The target is a helix-turn-helix DNA binding domain protein: MTQTFVRINARRAELREFAEAHGWTNVSIYQYHDRFERTITLDADEPMARVAASMGWELKESLYVGYTHDNRVHDVAYHSPADQAALDGSFVTSHVAKGTNKRDKAFAHLAQPAWTPARDA

The starting minibinder is: EREYAFYILFYVKGQQFLIPIFKDDDGKPSLTKEEALEIINKVAEEAREKGVSVKEVLDSAEKFLSQLLDEIKGISEEELREVFEEVRRRFQ

A model of the two together, with the target as the first chain:
């Protein structure tokens, strides 16, 4: 654990504490970025679970939160197992999210129950 | 470290990888050779830790970054090639 990461201000600490309280793990290794991950557990007979087992995939959802130097949220990007399959062999770029209330959007994503296939059907 | 401009997200064998692109003093996306070396080395380390072929991850990362070089200042195509060659050498 590096000393650089202990200097995160109270604004970001609130978001990180909220994420932890809702079962997310922050795996970011960069100062102005949070990468929250949460493992998805499905019944073995679910189609997505069978695909993941066949492909050797871990089923995770992730939320990337980018910050300005004054620690305001400027980018929020959510990805589910469905997005993983759609992006195989390709890439996306995250950019400053459109609209207002980006911090609220990050909290809203973190507050959702764990992803399920039925939610996005 | 500098403020983020955007991120590149991609998947290899079901594992997610991220390359940050930072802003220069003018607020434009930029990447220096030194930064690229540090960032790509971290990506290779993550690939190893996740049990995914480092070669496959680096091949994908180089392909995707090269497609964005017109949008990123500071590093030339030759310098980017040198970065990936060096990291590949380290992780052979």
């Amino acid at each position: 654990m590096t000393q650089t990461f202990v200097r995160i201000n109270a604004r970001r600490a609130e978001l990180r504490e909220f994420a932890e309280a809702h079962g997310w793990t922050n795996v970011s290794i960069y100062q102005y970025h949070d990468r929250f991950e949460r493992t998805i557990t499905l019944d073995a007979d679910e189609p997505m679970a069978r695909v993941a087992a066949s492909m050797g995939w871990e089923l995770k959802e992730s939320l990337y939160v980018g910050y300005t130097h004054d620690n305001r949220v400027h980018d929020v990007a959510y990805h589910s197992p469905a997005d993983q399959a759609a992006l195989d062999g390709s890439f996306v770029t995250s950019h400053v999210a459109k609209g207002t209330n980006k911090r609220d959007k990050a909290f809203a994503h973190l507050a959702q129950p764990a992803w399920t296939p039925a939610r996005d059907a | 470290e500098r403020e983020y401009a955007f991120y590149i997200l991609f998947y290899v064998k079901g594992q997610q990888f991220l390359i940050p692109i930072f802003k220069d003093d003018d607020g434009k996306p930029s990447l220096t050779k030194e930064e690229a070396l540090e960032i790509i080395n971290k990506v290779a380390e993550e690939a190893r830790e996740k049990g995914v072929s480092v070669k496959e991850v680096l091949d994908s990362a180089e392909k995707f970054l090269s497609q964005l070089l017109d949008e990123i200042k500071g590093i030339s195509e030759e310098e980017l090639r040198e970065v990936f060659e060096e990291v590949r050498r380290r992780f052979q």

Every structure and binding outcome here is a computational prediction, not a measurement.

## Design 1

Binder Ile8, in the first strand, rests against target Phe91, which Gln67 in the second helix only grazes. Where does Ile8Trp+Gln67Trp belong: stronger binder, weaker binder, or no change? Weaker, by prediction, so the starting design remains the running best. No reliable pose emerges; two bulky rings may crowd Phe91.

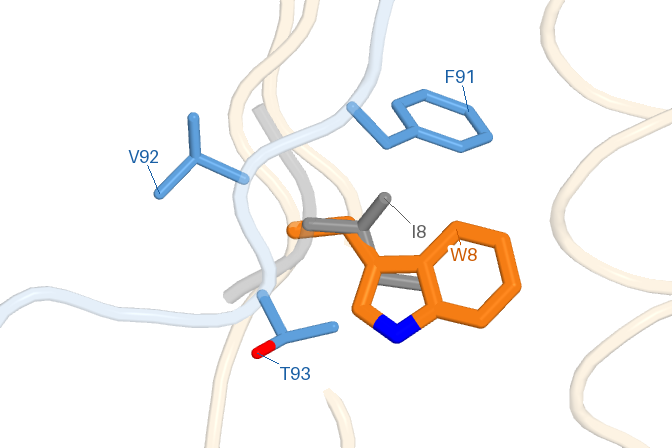
Ile8Trp beside target Phe91, Val92 and Thr93, with the old side chain gray, the new one orange and target residues blue. In every panel, a dashed line is a polar contact in that particular model; the text follows the consensus of the predictions, so the two can differ.

## Design 2

In the binder's second strand, Pro20 lies against target Tyr30, while Phe22 has no steady partner. Would Pro20Lys+Phe22Trp bind any differently from the running best? Yes, far more weakly in the prediction. The complex is too uncertain to show which edit is responsible.

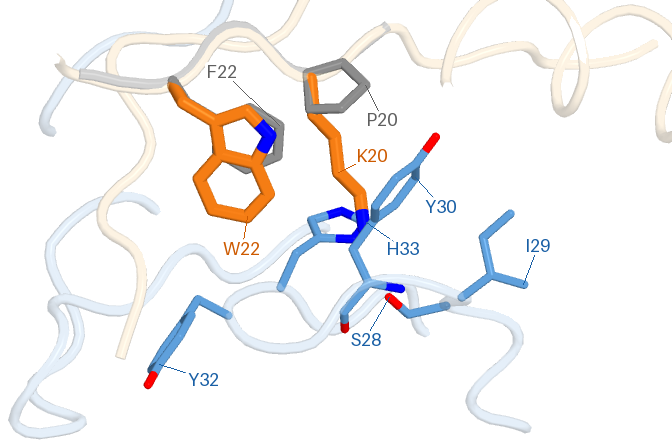
Pro20Lys+Phe22Trp laid onto the earlier pose, near target Tyr30, Tyr32 and His33.

## Design 3

Binder Phe10, in the first strand, also touches target Phe91. What happens to binding with Phe10Tyr? It is predicted to stay put, and the edit is not kept. Tyrosine preserves the aromatic contact, suggesting that its hydroxyl adds little.

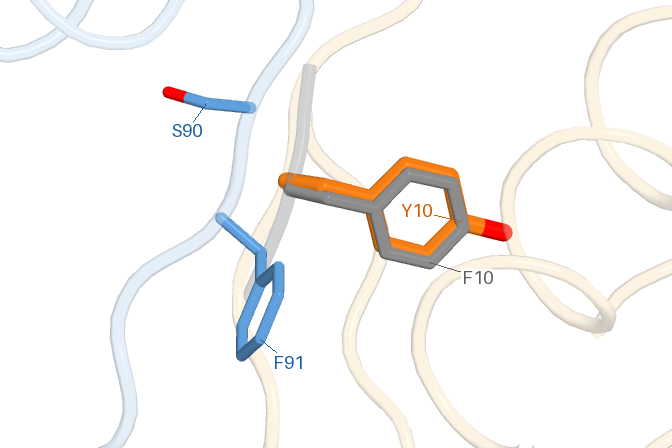
Phe10Tyr beside target Ser90 and Phe91.

## Design 4

Arg2, in the binder's opening loop, brushes target His69. Does Arg2Leu give a stronger binder, a weaker one, or no change? No change is predicted, so arginine stays. Leucine finds no lasting contact, so this position probably contributes little.

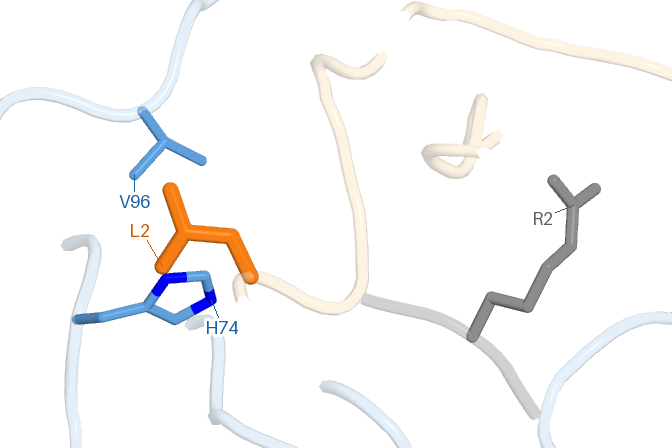
Arg2Leu near target His74 and Val96, with the old binder laid onto the new pose.

## Design 5

Glu46, in the binder's first helix, forms a salt bridge with target Arg35. Would Glu46Ile alter binding? Yes, predicted binding weakens. The pose is uncertain, but isoleucine cannot pair with a positive charge, making the lost bridge a likely cause.

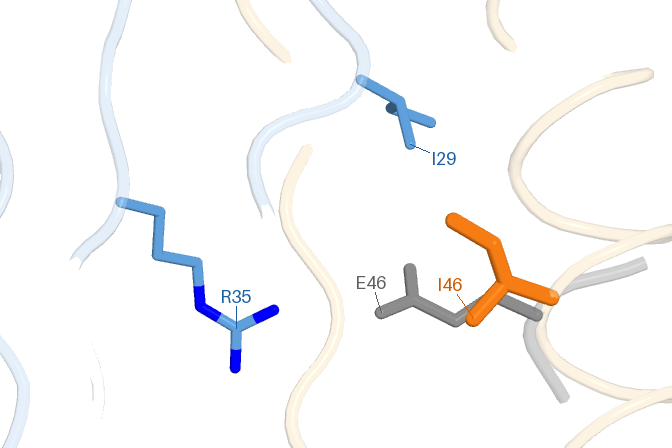
Glu46Ile beside target Ile29 and Arg35.

## Design 6

Binder Leu9, in the first strand, touches target Tyr64, His79 and Val92. In the binder's second helix, Ser60 has no steady partner and Phe64 covers target Gly89, Ser90 and Phe91. What happens to binding with Leu9His+Ser60Leu+Phe64Ala? It is predicted to rise, making this the running best.

His9 keeps the backbone bond to target Val92 and now meets Ser94. Leu60 takes over target Gly89 and Ser90, while Ala64 retains Phe91. Binder Tyr11 gains hydrogen bonds to target His79 and Gly89. Histidine may suit its partly polar surroundings, though no edit can be credited alone.

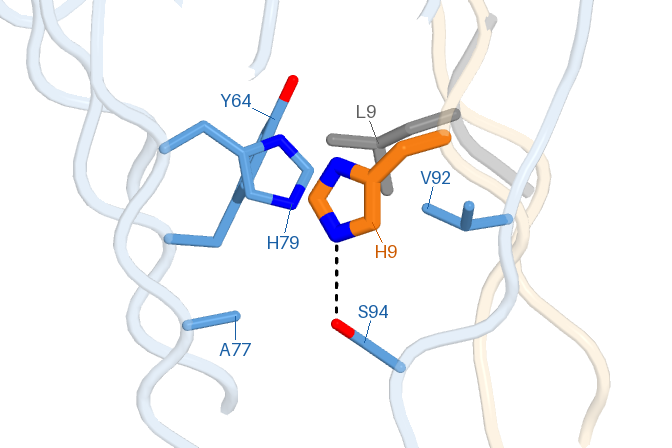
Leu9His among target Tyr64, His79, Val92 and Ser94.

## Design 7

Besides making those bonds, binder Tyr11 leans on target Gln84 and Leu87. The backbone of binder Gly14, in a loop, bonds to target Asp88, and first-helix Lys50 sits near the like-charged target Arg35. Is Tyr11Gln+Gly14Asp+Lys50Ser stronger, weaker, or unchanged? Far weaker, by prediction, with no dependable pose. Losing the ring and placing an acid near Asp88 could outweigh any relief of repulsion.

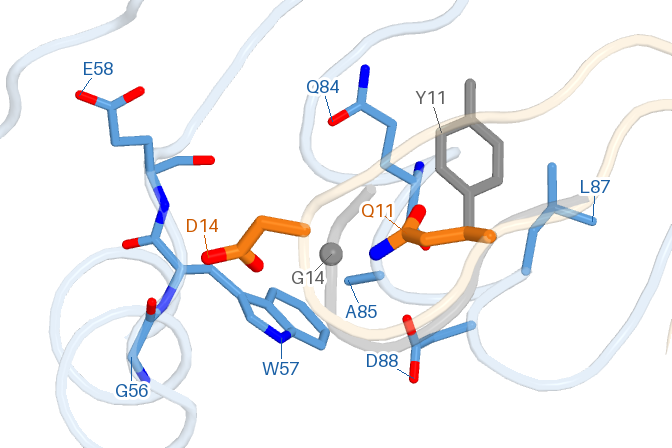
Tyr11Gln+Gly14Asp laid onto the earlier pose, near target Gln84, Leu87 and Asp88.

## Design 8

In the binder's opening loop, Glu1 touches target Tyr32, and Glu3 skims target Thr68 and His74. Would Glu1Gln+Glu3Pro bind any differently? Yes, more strongly in the prediction, and both edits join the running best. Gln1 has no steady contact and Pro3 only grazes target His69, so the contacts do not explain the gain.

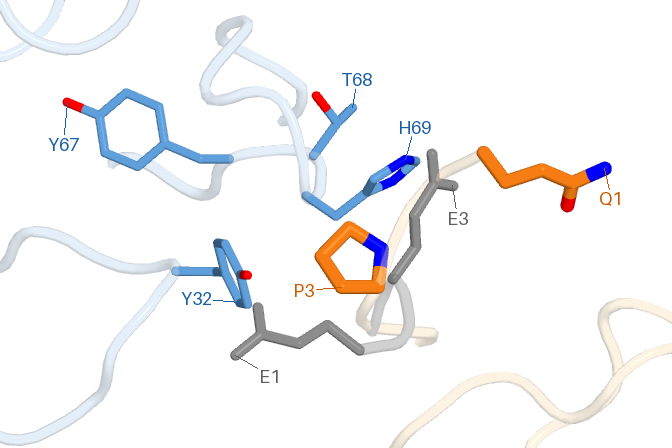
Glu1Gln+Glu3Pro near target Tyr32, Thr68 and His69, with the old binder laid onto the new pose.

## Design 9

Binder Gln1 lacks a partner, first-helix Val43 brushes target Tyr30, and second-helix Leu68 rests on target Phe91 and Thr93. What happens to binding with Gln1Met+Val43Leu+Leu68Arg? It is predicted to fall sharply. Met1 and Leu43 make little or no contact, while Arg68 leaves Phe91 and hydrogen-bonds to Thr93. A charge may fit poorly there, but its effect is not isolated.

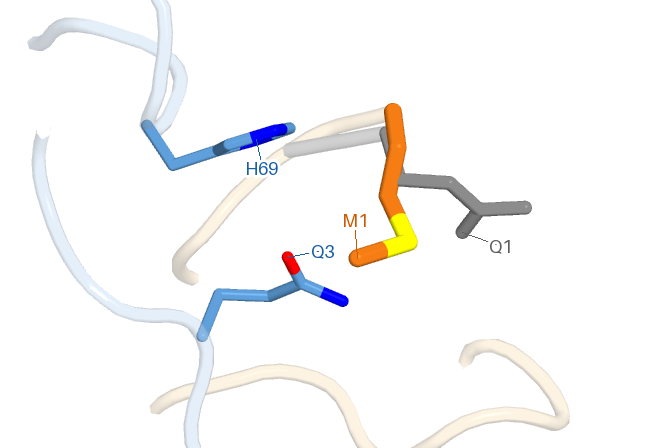
Gln1Met near target Gln3 and His69.

## Design 10

Binder Pro3 and first-helix Ile39 lightly touch target His69 and Tyr30, respectively, and loop residue Lys13 bonds through its backbone to target Asp88. Is Pro3Met+Lys13Ser+Ile39Leu stronger, weaker, or unchanged? Weaker, as modelled. Met3 reaches target His74, Leu39 settles against Tyr30, and Ser13 keeps the backbone bond. Losing proline's rigidity or lysine's charge near Asp88 might be the cost.

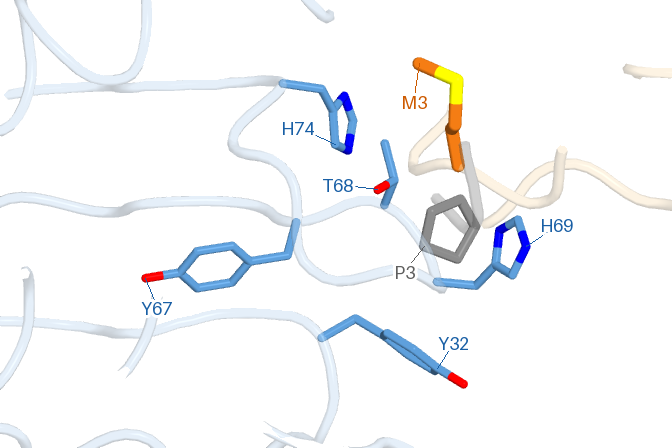
Pro3Met near target Thr68, His69 and His74.

## Design 11

Binder Tyr11 engages target His79, Gln84, Leu87 and Gly89, while binder Gln67 now lies against target Phe91. Would Tyr11Met+Gln67Leu change binding? Yes, predicted binding is far weaker, and no pose is trustworthy. Both designs lacking Tyr11 fare badly, suggesting that its ring and hydroxyl matter, though neither changes it alone.

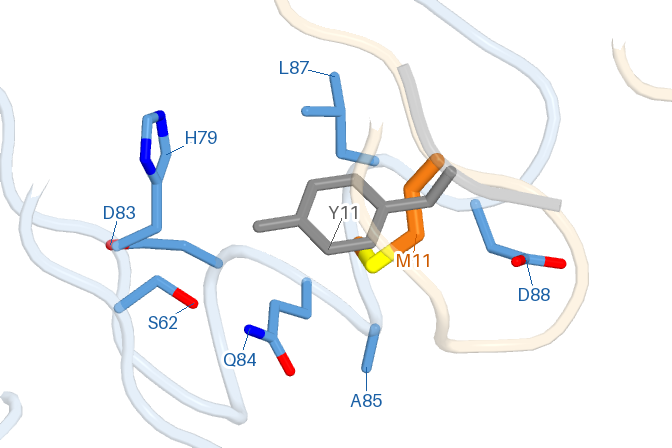
Tyr11Met among target His79, Gln84 and Leu87.

## Design 12

Binder Tyr4, in the opening loop, contacts target Tyr32, and binder Leu68 spans target Phe91 and Thr93. What happens to binding with Tyr4Phe+Leu68Met? It is expected to drop. Phe4 adds target His33, while Met68 keeps only Thr93. These small shifts give no clear cause.

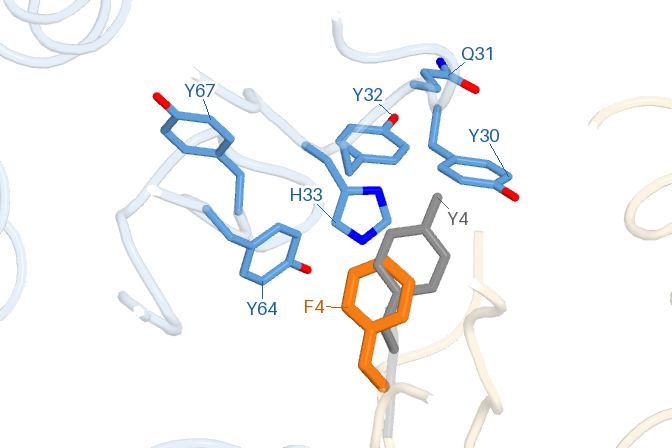
Tyr4Phe beside target Tyr32 and His33.

## Design 13

Val12, in the binder's first strand, grazes target Asp88, and Gln16, in its second, lies against target Arg35. Is Val12Tyr+Gln16Leu stronger, weaker, or unchanged? Weaker, by prediction. Tyr12 still hardly reaches Asp88, and Leu16 bonds to Arg35 through its backbone. Leucine probably suits this polar patch less well than glutamine.

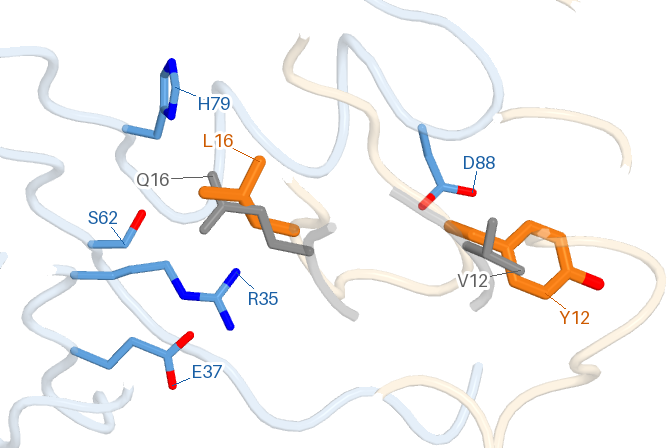
Val12Tyr+Gln16Leu near target Arg35, Glu37, Ser62 and Asp88.

## Design 14

Binder Phe6, in the first strand, sits on target Thr93 and His95. Would Phe6Met bind any differently? Yes, far more strongly in the prediction, and it becomes the running best.

Met6 keeps both partners, and new hydrogen bonds appear along the strand: binder Ala5 pairs backbones with target Val96, binder His9 bonds to target Ser94, and binder Tyr11 to target Tyr64. The flexible methionine may let the strands settle together better than a rigid ring does.

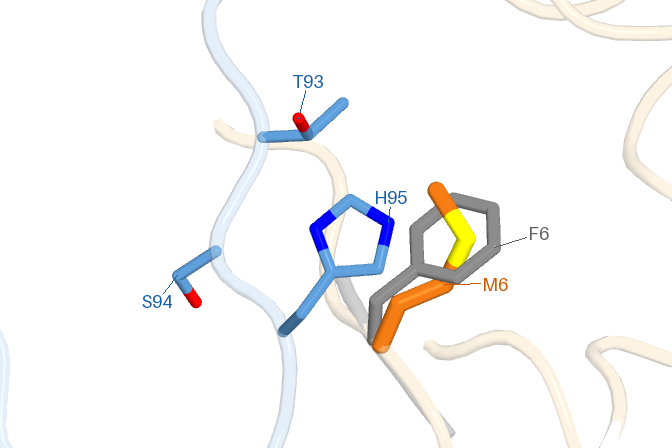
Phe6Met beside target Thr93, Ser94 and His95.

## Design 15

Binder His9 touches target Tyr64 and His79 and bonds to Ser94; binder Lys13 and Ala64 meet target Asp88 and Phe91, respectively. What happens to binding with His9Leu+Lys13Asn+Ala64His? It is predicted to drop steeply. Leu9 loses the Ser94 bond, Asn13 loses the backbone bond to Asp88, and His64 contacts target Ser90 and Phe91. The missing hydrogen bonds may together contribute.

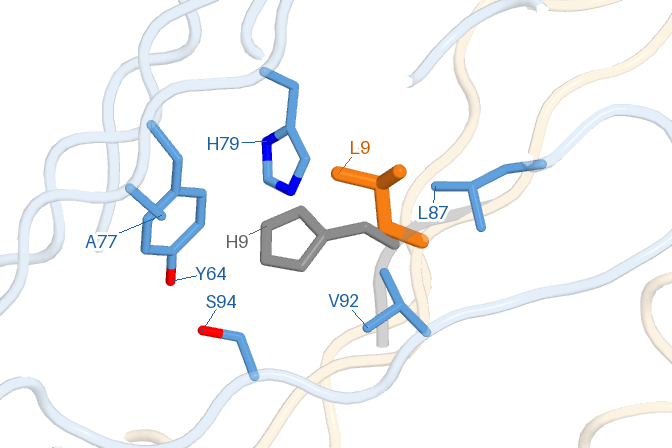
His9Leu among target Tyr64, His79, Val92 and Ser94.

## Design 16

Binder Leu68 still rests on target Phe91 and Thr93. Is Leu68Val stronger, weaker, or unchanged? Essentially unchanged, as modelled, so leucine stays. Valine only skims Thr93, so leaving Phe91 probably does not explain the earlier arginine and methionine results. The bond from binder His9 to target Ser94 also disappears, apparently at little cost.

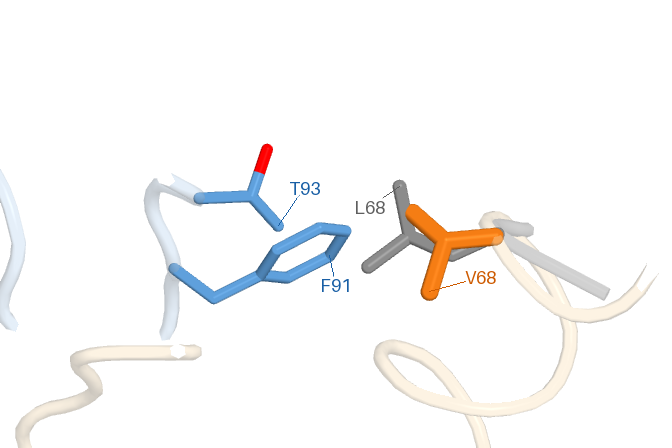
Leu68Val near target Phe91 and Thr93.

## Design 17

Binder Ile8 and Gln67 both contact target Phe91. Would Ile8Val+Gln67Glu bind any differently? No, predicted binding is about the same, and neither edit is kept. Both new residues still reach Phe91, suggesting that it tolerates neighbours of similar or slightly smaller size.

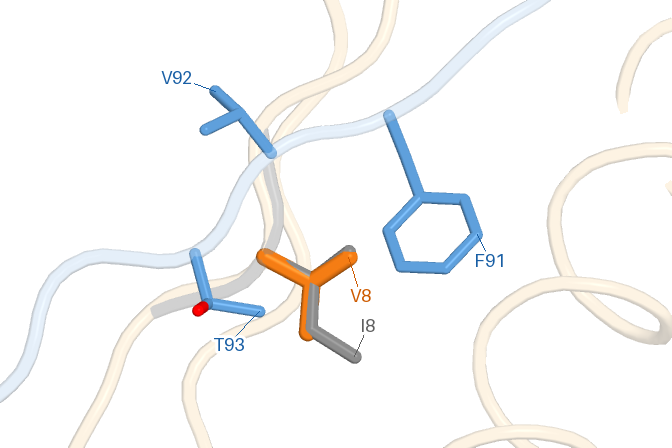
Ile8Val beside target Phe91, Val92 and Thr93.

## Design 18

Binder Tyr7, in the first strand, touches target His33, Gly66, Asp75 and Val96 and hydrogen-bonds to His74. Binder His9 bonds to target Ser94, and binder Gln67 meets target Phe91. What happens to binding with Tyr7Met+His9Phe+Gln67Met? It is predicted to fall greatly.

Met7 trades those partners for target Tyr64, Phe9 packs more widely without the Ser94 bond, and Met67 stays on Phe91. Binder Gln16 also loses bonds to target Glu37 and Tyr64. Hydrophobic packing seems a poor substitute for this polar network, though the edits cannot be separated.

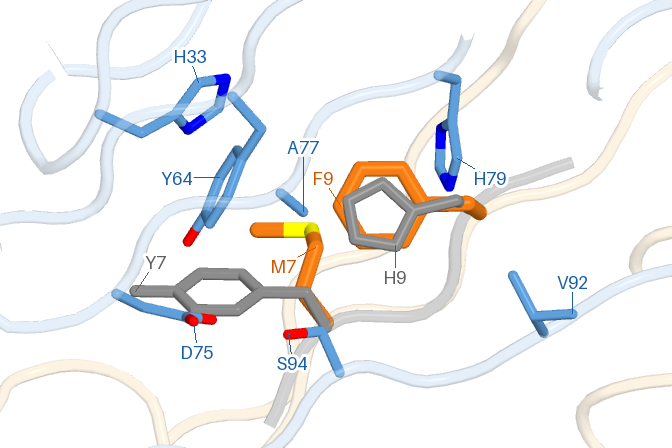
Tyr7Met+His9Phe among target His33, Tyr64, Asp75, His79 and Ser94.

## What this target wants

The best design overall is Design 14, predicted to bind far more strongly than the start. It carries Glu1Gln+Glu3Pro+Phe6Met+Leu9His+Ser60Leu+Phe64Ala: QRPYAMYIHFYVKGQQFLIPIFKDDDGKPSLTKEEALEIINKVAEEAREKGVSVKEVLDLAEKALSQLLDEIKGISEEELREVFEEVRRRFQ

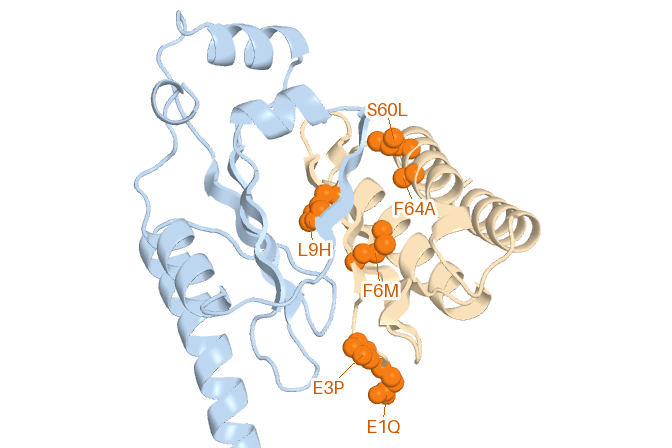
The final complex, with the target pale blue, the binder pale orange and side chains that differ from the start as orange spheres.

The predictions favor a first strand whose backbone pairs with target Gly89, Val92, Ser94 and Val96. Along that binder strand, flexible Met6 has the clearest support. Polar rings at Tyr7, His9 and Tyr11 also appear valuable, though that evidence comes from combined edits. Against target Phe91, binder position 8 accepts isoleucine or valine, and position 10 phenylalanine or tyrosine.

Elsewhere in the binder, the predictions favor an acid at 46 facing target Arg35, a hydrogen-bonding glutamine at 16, Leu60 together with a small Ala64, and Gln1 with Pro3. They argue against removing the salt bridge and, more tentatively, against hydrophobic replacements at 7, 9, 11 and 16, tryptophans or arginine around target Phe91, and disturbing binder Lys13, Gly14 or Pro20.